Nanobody variants against a bacterial RNA-binding S4 domain-containing protein

The target is a bacterial RNA-binding S4 domain-containing protein, with the sequence: MRDVEVVKVPVELYKILKFEGLVSSGAEAKAVIAEGQVKVNGEVEIQKRKKIIPNDIVEFGAEKLRIVLP

The starting nanobody, numbered sequentially along the chain rather than by an antibody scheme, is: EVQLVESGGGLVQPGGSLRLSCAASGYTVSTNAVGWYRQAPGKGREFVAAIDRDGDTLYADSVKGRFTISRDNSKNTVYLQMNSLRAEDTAVYYCAAERTPLSPPEYWGQGTQVTVSS

This is the structural model for those sequences.
Amino acid sequence: MRDVEVVKVPVELYKILKFEGLVSSGAEAKAVIAEGQVKVNGEVEIQKRKKIIPNDIVEFGAEKLRIVLP
Amino acid sequence: EVQLVESGGGLVQPGGSLRLSCAASGYTVSTNAVGWYRQAPGKGREFVAAIDRDGDTLYADSVKGRFTISRDNSKNTVYLQMNSLRAEDTAVYYCAAERTPLSPPEYWGQGTQVTVSS
Repeated sequence: MRDVEVVKVPVELYKILKFEGLVSSGAEAKAVIAEGQVKVNGEVEIQKRKKIIPNDIVEFGAEKLRIVLP
Repeated sequence: EVQLVESGGGLVQPGGSLRLSCAASGYTVSTNAVGWYRQAPGKGREFVAAIDRDGDTLYADSVKGRFTISRDNSKNTVYLQMNSLRAEDTAVYYCAAERTPLSPPEYWGQGTQVTVSS
């Protein structure tokens, strides 16, 4: 698990996937979320625009990200 | 050495438009992220807009629909088109090099003044 510093919170889940490079486009980010491939705090999240706040944990594939403030 | 040089600032009336440029050297805008920030007198710097390596963008709510960030990879330059300007947009505008549009900036330009006054 790695910490990801984010200065713009809350932030929509799909933007985290896109801007952290886990997917190649915003459309891909929304698709993998809707398909149930992403977990937030250990539970599958299908809401593409779920608001993510500091200390939330986002999982996709082999990536496990903890969102933190600088 | 990373250098970011802003230009295009000036005095403009409310409702007017300006285009800012951020010319980069030692930093490839096509493979990295660039953000625009602004600082009004007596305030901290606030996020305005950012563009990532794939051309995906992020905007502060206060500027959505009025400002457009873009880039020209052949000139290694990022632009901020500012339309429908308001007095509250008055600030020094900085471009910044950052790992992603969500990340803290690592390098800053010197800024360019934008003044919106009737």

Every structure and binding effect described here is a computational prediction, not a measurement.

The first variant puts asparagine in place of Asp56 in CDR2 and isoleucine in place of Pro101 in CDR3. Asp56 forms a salt bridge with target Lys18, Pro101 makes a backbone hydrogen bond to target Lys8, and both lie against target Phe19. Predicted affinity falls sharply, and the model cannot place the nanobody reliably. The lost charge or the loss of proline's rigidity could each be responsible.

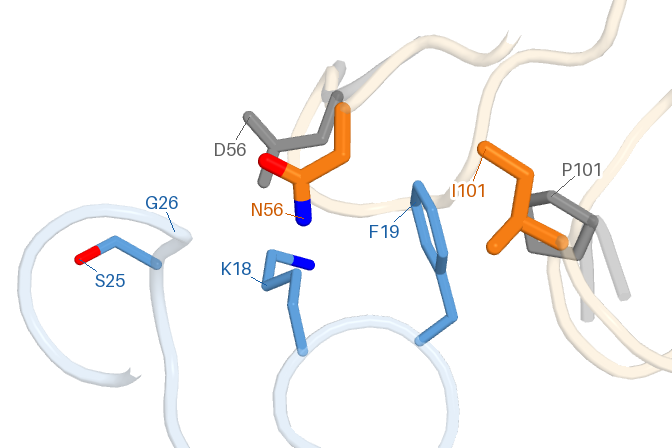
Asn56 and Ile101 overlaid on the parent pose near target Lys18 and Phe19, with old side chains gray, new ones orange and target residues blue. Dashes in these pictures mark polar contacts in a single prediction; only those that persist from model to model count as bonds in the text.

Next come aspartate in place of Pro101 and alanine in place of Leu102. Beside the proline, Leu102 nestles among the target's Val6, Val11, Ile16 and Phe19, and its backbone hydrogen-bonds to that of Val7. The pair is computed to be highly unfavorable, with no dependable pose. Putting a charge beside the aromatic ring while shortening its neighbor may leave this nonpolar patch poorly matched.

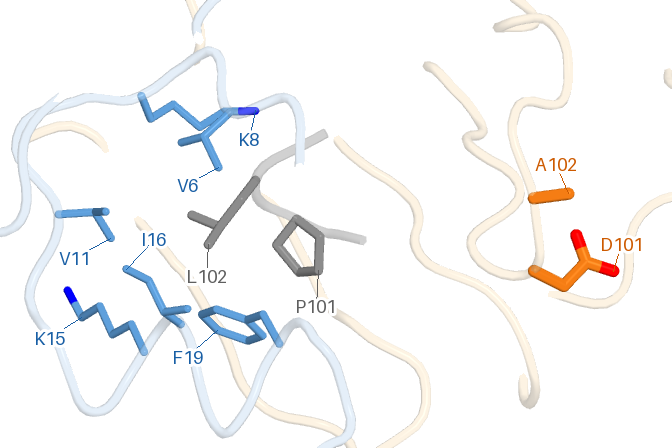
Asp101 and Ala102 overlaid on the parent pose, with target Val6, Val11, Ile16 and Phe19.

Aspartate in place of Thr100 alters another CDR3 residue resting on target Phe19. By the model, this variant is far less likely to bind, and its position is uncertain. A carboxylate is costly to bury against a phenyl ring, and the target's nearby Glu20 may also repel it.

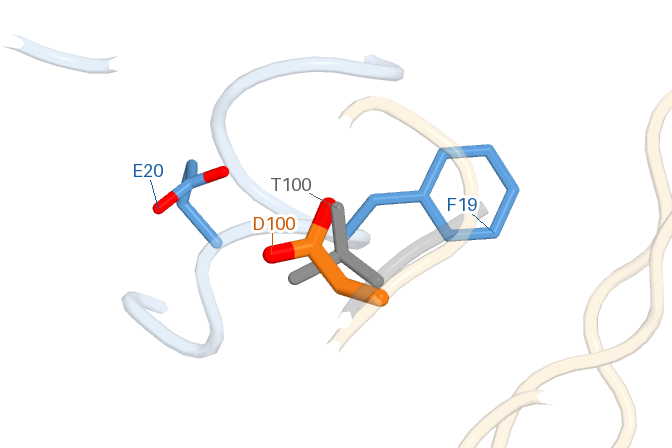
Asp100 overlaid on the parent pose beside target Phe19 and Glu20.

Further along CDR3, asparagine goes in place of Pro104, whose ring sits against the target's Glu5, Val7 and Pro70. Computed binding goes down. The asparagine only grazes Val7 and Pro70, suggesting that a flexible polar side chain covers this surface less well than the compact ring.

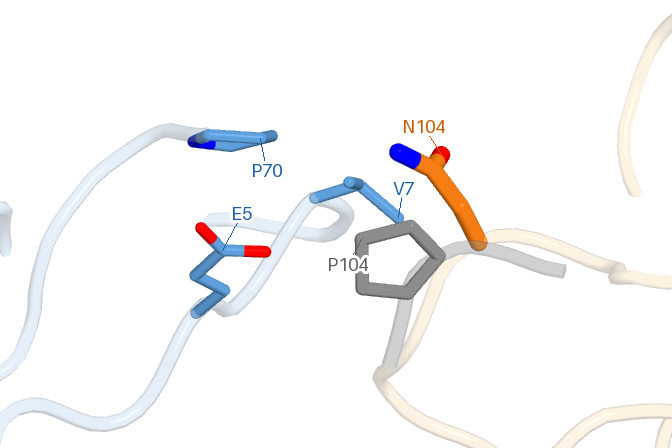
Asn104 in place of proline, with target Glu5, Val7 and Pro70.

In CDR2, proline in place of Asp52 comes with histidine in place of Asp56. Both aspartates pair with target Lys18 and touch Phe19. The change is expected to reduce affinity greatly, and no convincing complex emerges. Removing negative charge around the lysine is the likely cause, although proline could also distort the loop.

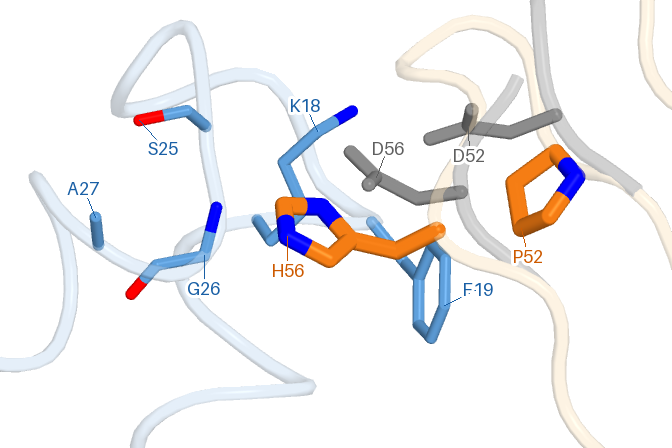
Pro52 and His56 overlaid on the parent pose near target Lys18 and Phe19.

Another variant has glutamine in place of Leu58 and valine in place of Leu102. Leu58, in CDR2, leans on target Lys15 and Phe19, while Leu102 occupies the patch around target Val6, Val11 and Ile16. Predicted affinity falls steeply, leaving the binding mode unresolved. One side chain becomes polar and the other shorter, so the fit may suffer at either site.

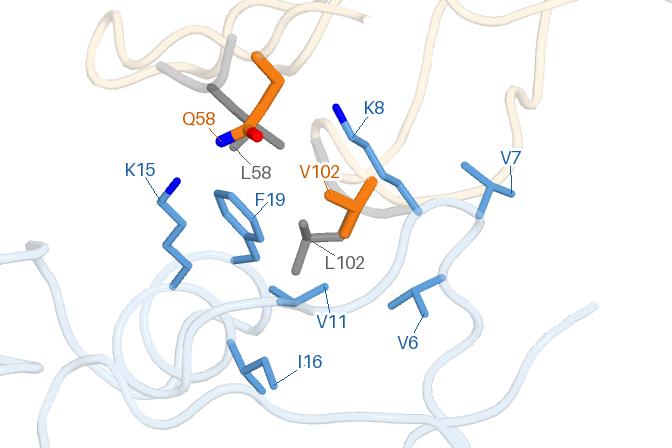
Gln58 and Val102 with target Val6, Val11, Lys15, Ile16 and Phe19.

Serine in place of Thr100 is combined with aspartate in place of Glu106, both in CDR3. The threonine touches target Phe19, and the glutamate has no lasting target contact. Computed binding goes up substantially, and this becomes the parent sequence. Ser100 stays on Phe19, and Asp106 also makes no steady contact. Elsewhere, framework Tyr37 and Phe47 settle against target Val7, and Thr57 in CDR2 gains a backbone hydrogen bond to target Lys15. The nanobody's Tyr37 and Pro101 lose their hydrogen bonds to target Lys8, and its Asp56 fits less closely against Lys18. The interface seems to reseat, but neither replacement can be credited alone.

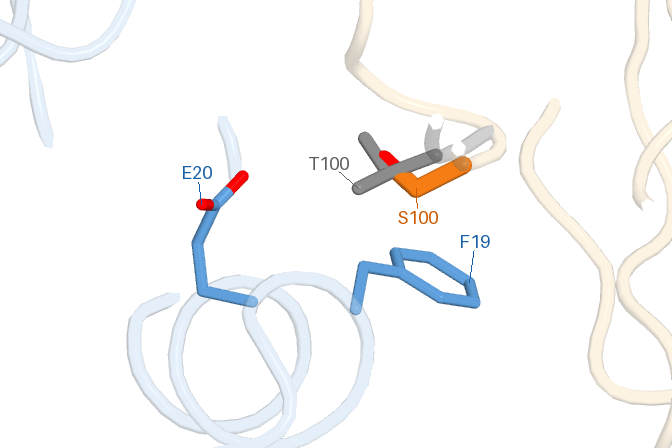
Ser100 in place of threonine, with target Phe19 and Glu20.

Alanine in place of Leu58 trims a side chain that now contacts target Lys8 and Phe19. This is computed to be strongly unfavorable, and the model finds no trustworthy placement. A methyl group probably cannot reach the ring or the hydrocarbon stem of the lysine.

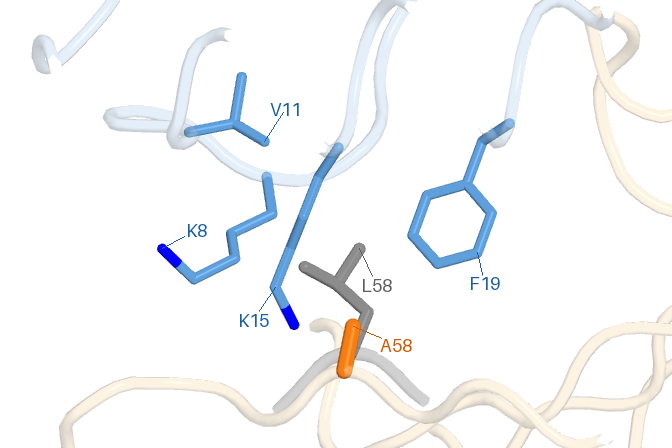
Ala58 overlaid on the parent pose, with target Lys8, Val11, Lys15 and Phe19.

At the base of CDR3, alanine goes in place of Glu98, which has no steady contact with the target. Predicted affinity rises, and Ala98 joins the parent sequence. The alanine makes no steady contact either, so the contacts do not explain the gain; an effect on loop shape or overall charge is possible.

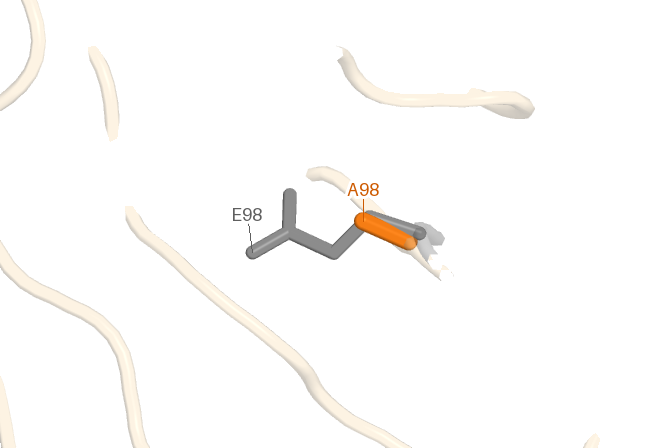
Ala98 in place of glutamate, with no target residue close enough to draw.

Glutamine in place of Leu58 is now tested alone, in a parent whose leucine rests on target Lys8. The variant is much less likely to bind, by the model. Gln58 lies against target Lys15 instead, and the nanobody's Leu102 loses touch with target Ile16. Together with the alanine result, this suggests that position 58 needs both bulk and nonpolar character.

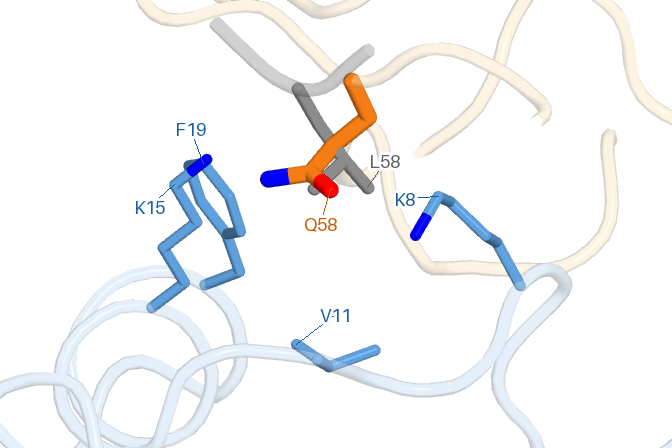
Gln58 in place of leucine, with target Lys8, Val11, Lys15 and Phe19.

Asparagine in place of Asp54 neutralizes a CDR2 residue that lies along target Lys18 and forms a salt bridge with it. The replacement is expected to reduce affinity. Asn54 merely brushes target Ser24, and the backbone hydrogen bond from nanobody Thr57 to target Lys15 disappears. Since the shape hardly changes, the charge is probably what holds this residue to the lysine.

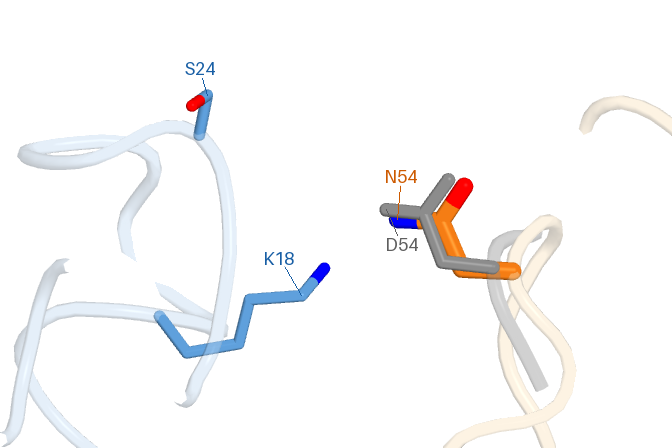
Asn54 in place of aspartate, with target Lys18 and Ser24.

The next variant carries glutamate in place of Asp52 and aspartate in place of Ser100. Both original residues touch target Phe19, and Asp52 also pairs with Lys18. Computed binding goes down markedly, with no well-defined pose. Aspartate at 100 was already costly by itself, so this says little about whether the longer acid fits at 52.

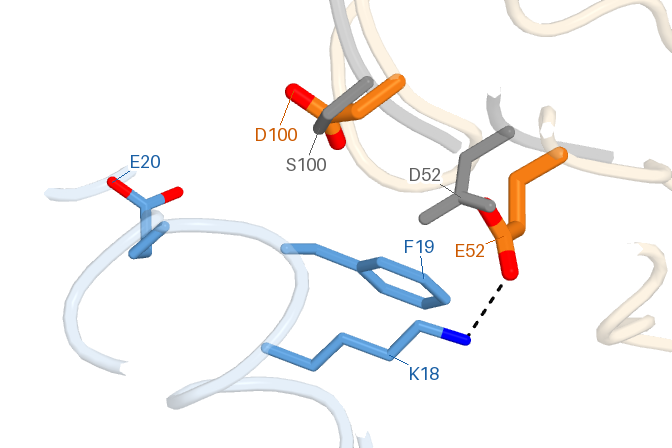
Glu52 and Asp100 with target Lys18, Phe19 and Glu20.

Phenylalanine in place of Tyr59 removes the hydroxyl from a CDR2 residue in only glancing contact with target Lys8. Predicted affinity is essentially unchanged, and the parent keeps tyrosine. Phe59 is just as peripheral, so the hydroxyl appears to contribute little.

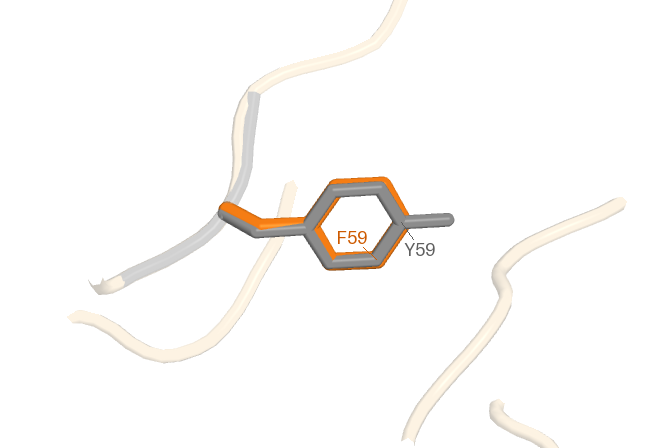
Phe59 in place of tyrosine, with no target residue close enough to draw.

Arginine in place of Leu58 is paired with serine in place of Pro101, residues that lie against target Lys8 and Phe19 respectively. The combination is computed to be very unfavorable, and the model does not settle on a complex. Arginine would bring positive charge near the target's Lys8 and Lys15, while serine may loosen CDR3.

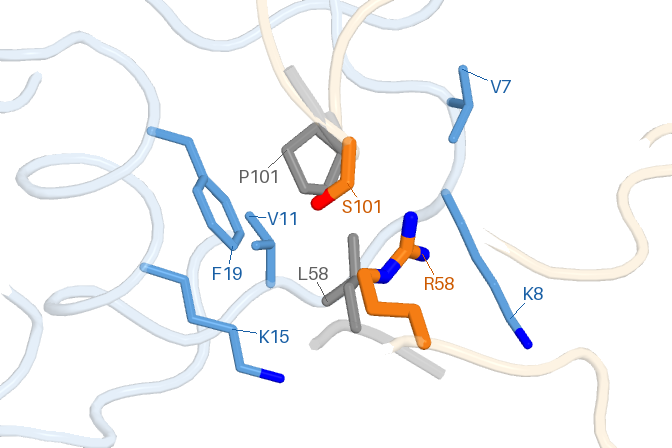
Arg58 and Ser101 with target Lys8, Lys15 and Phe19.

Asparagine in place of Pro104 returns on the current parent, where the proline contacts target Glu5 and Val7. Predicted affinity falls. This time Asn104 hydrogen-bonds to Glu5, but an exposed hydrogen bond apparently does not make up for the ring's close fit and rigidity.

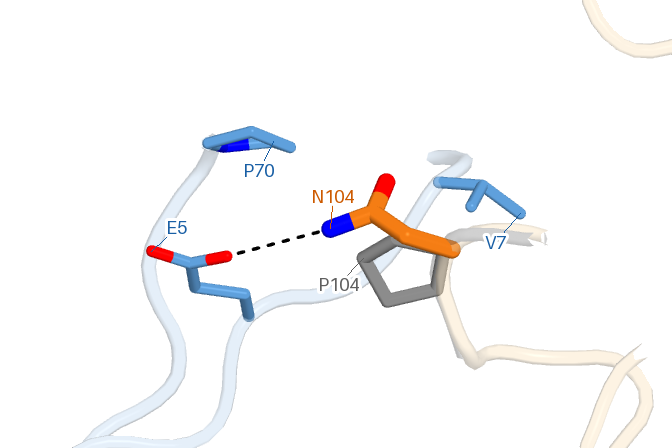
Asn104 in place of proline, beside target Glu5, Val7 and Pro70.

Threonine in place of Ser100 restores the starting residue against target Phe19, and comes with asparagine in place of Leu102, which still touches the target's Val6, Val11, Ile16 and Phe19. The pair is expected to enhance affinity and is carried into the parent sequence. Thr100 stays on Phe19. Asn102 keeps the backbone pairing with target Val7, lies against Val6 and Lys8, and adds hydrogen bonds to the backbone of Val7 and Lys8. The nanobody's Arg99 regains a salt bridge with target Glu20 and its Asp56 closes on Lys18, though Asp52 and Asp56 leave target Phe19 and Tyr37 leaves Val7. An amide that satisfies exposed backbone could plausibly repay the lost nonpolar contacts, but its share cannot be separated from the threonine's.

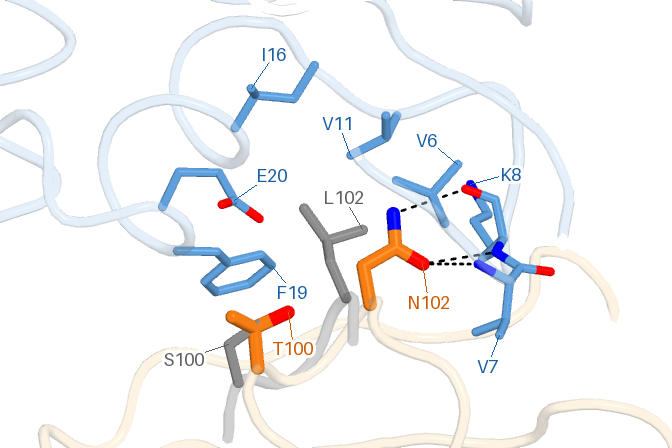
Thr100 and Asn102 with target Val6, Val7, Lys8 and Phe19.

Leucine in place of Pro101 is then combined with leucine in place of Asn102. The proline rests on target Phe19, and the asparagine bonds to the backbone of target Val7 and Lys8. By the model, the variant is far less likely to bind, and its placement is doubtful. The amide's hydrogen bonds are necessarily lost, but earlier parents accommodated Leu102, which casts suspicion on the proline replacement.

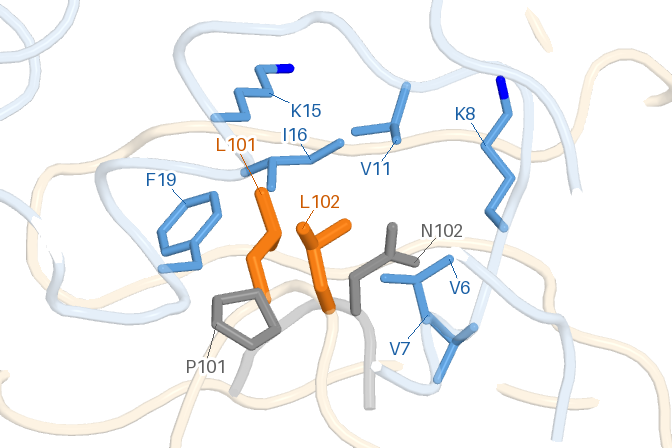
Leu101 and Leu102 with target Val7, Lys8, Ile16 and Phe19.

The best design overall has alanine in place of Glu98, asparagine in place of Leu102 and aspartate in place of Glu106, with position 100 back at threonine. Its interface is modelled with confidence, and its predicted affinity is far above that of the starting nanobody. Its sequence is: EVQLVESGGGLVQPGGSLRLSCAASGYTVSTNAVGWYRQAPGKGREFVAAIDRDGDTLYADSVKGRFTISRDNSKNTVYLQMNSLRAEDTAVYYCAAARTPNSPPDYWGQGTQVTVSS

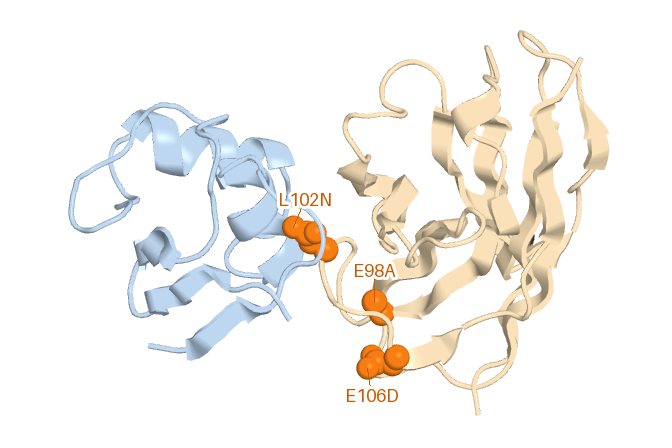
The final complex, with the target pale blue, the nanobody pale orange and side chains that differ from the start as orange spheres.

For this target, the predictions favor acidic CDR2 residues at 52, 54 and 56 around target Lys18, with the most direct evidence for Asp54. They favor leucine at 58, against target Lys8 and Phe19, and a small uncharged residue at 100, also on Phe19. In CDR3 they favor proline at 104, against target Glu5, Val7 and Pro70, and keeping proline at 101, although it was only ever replaced alongside another residue. Position 102 pairs with the target's backbone at Val7, and can offer either leucine to the nonpolar patch or, as in the best design, asparagine to the backbone. Framework Phe47 on target Val7 and Lys8, and salt bridges from nanobody Asp61 to Lys8 and Arg99 to Glu20, support that arrangement, as may Ala98 indirectly. The predictions argue against neutralizing the acids around Lys18, placing aspartate at 100, shrinking or polarizing position 58, and giving up the CDR3 prolines.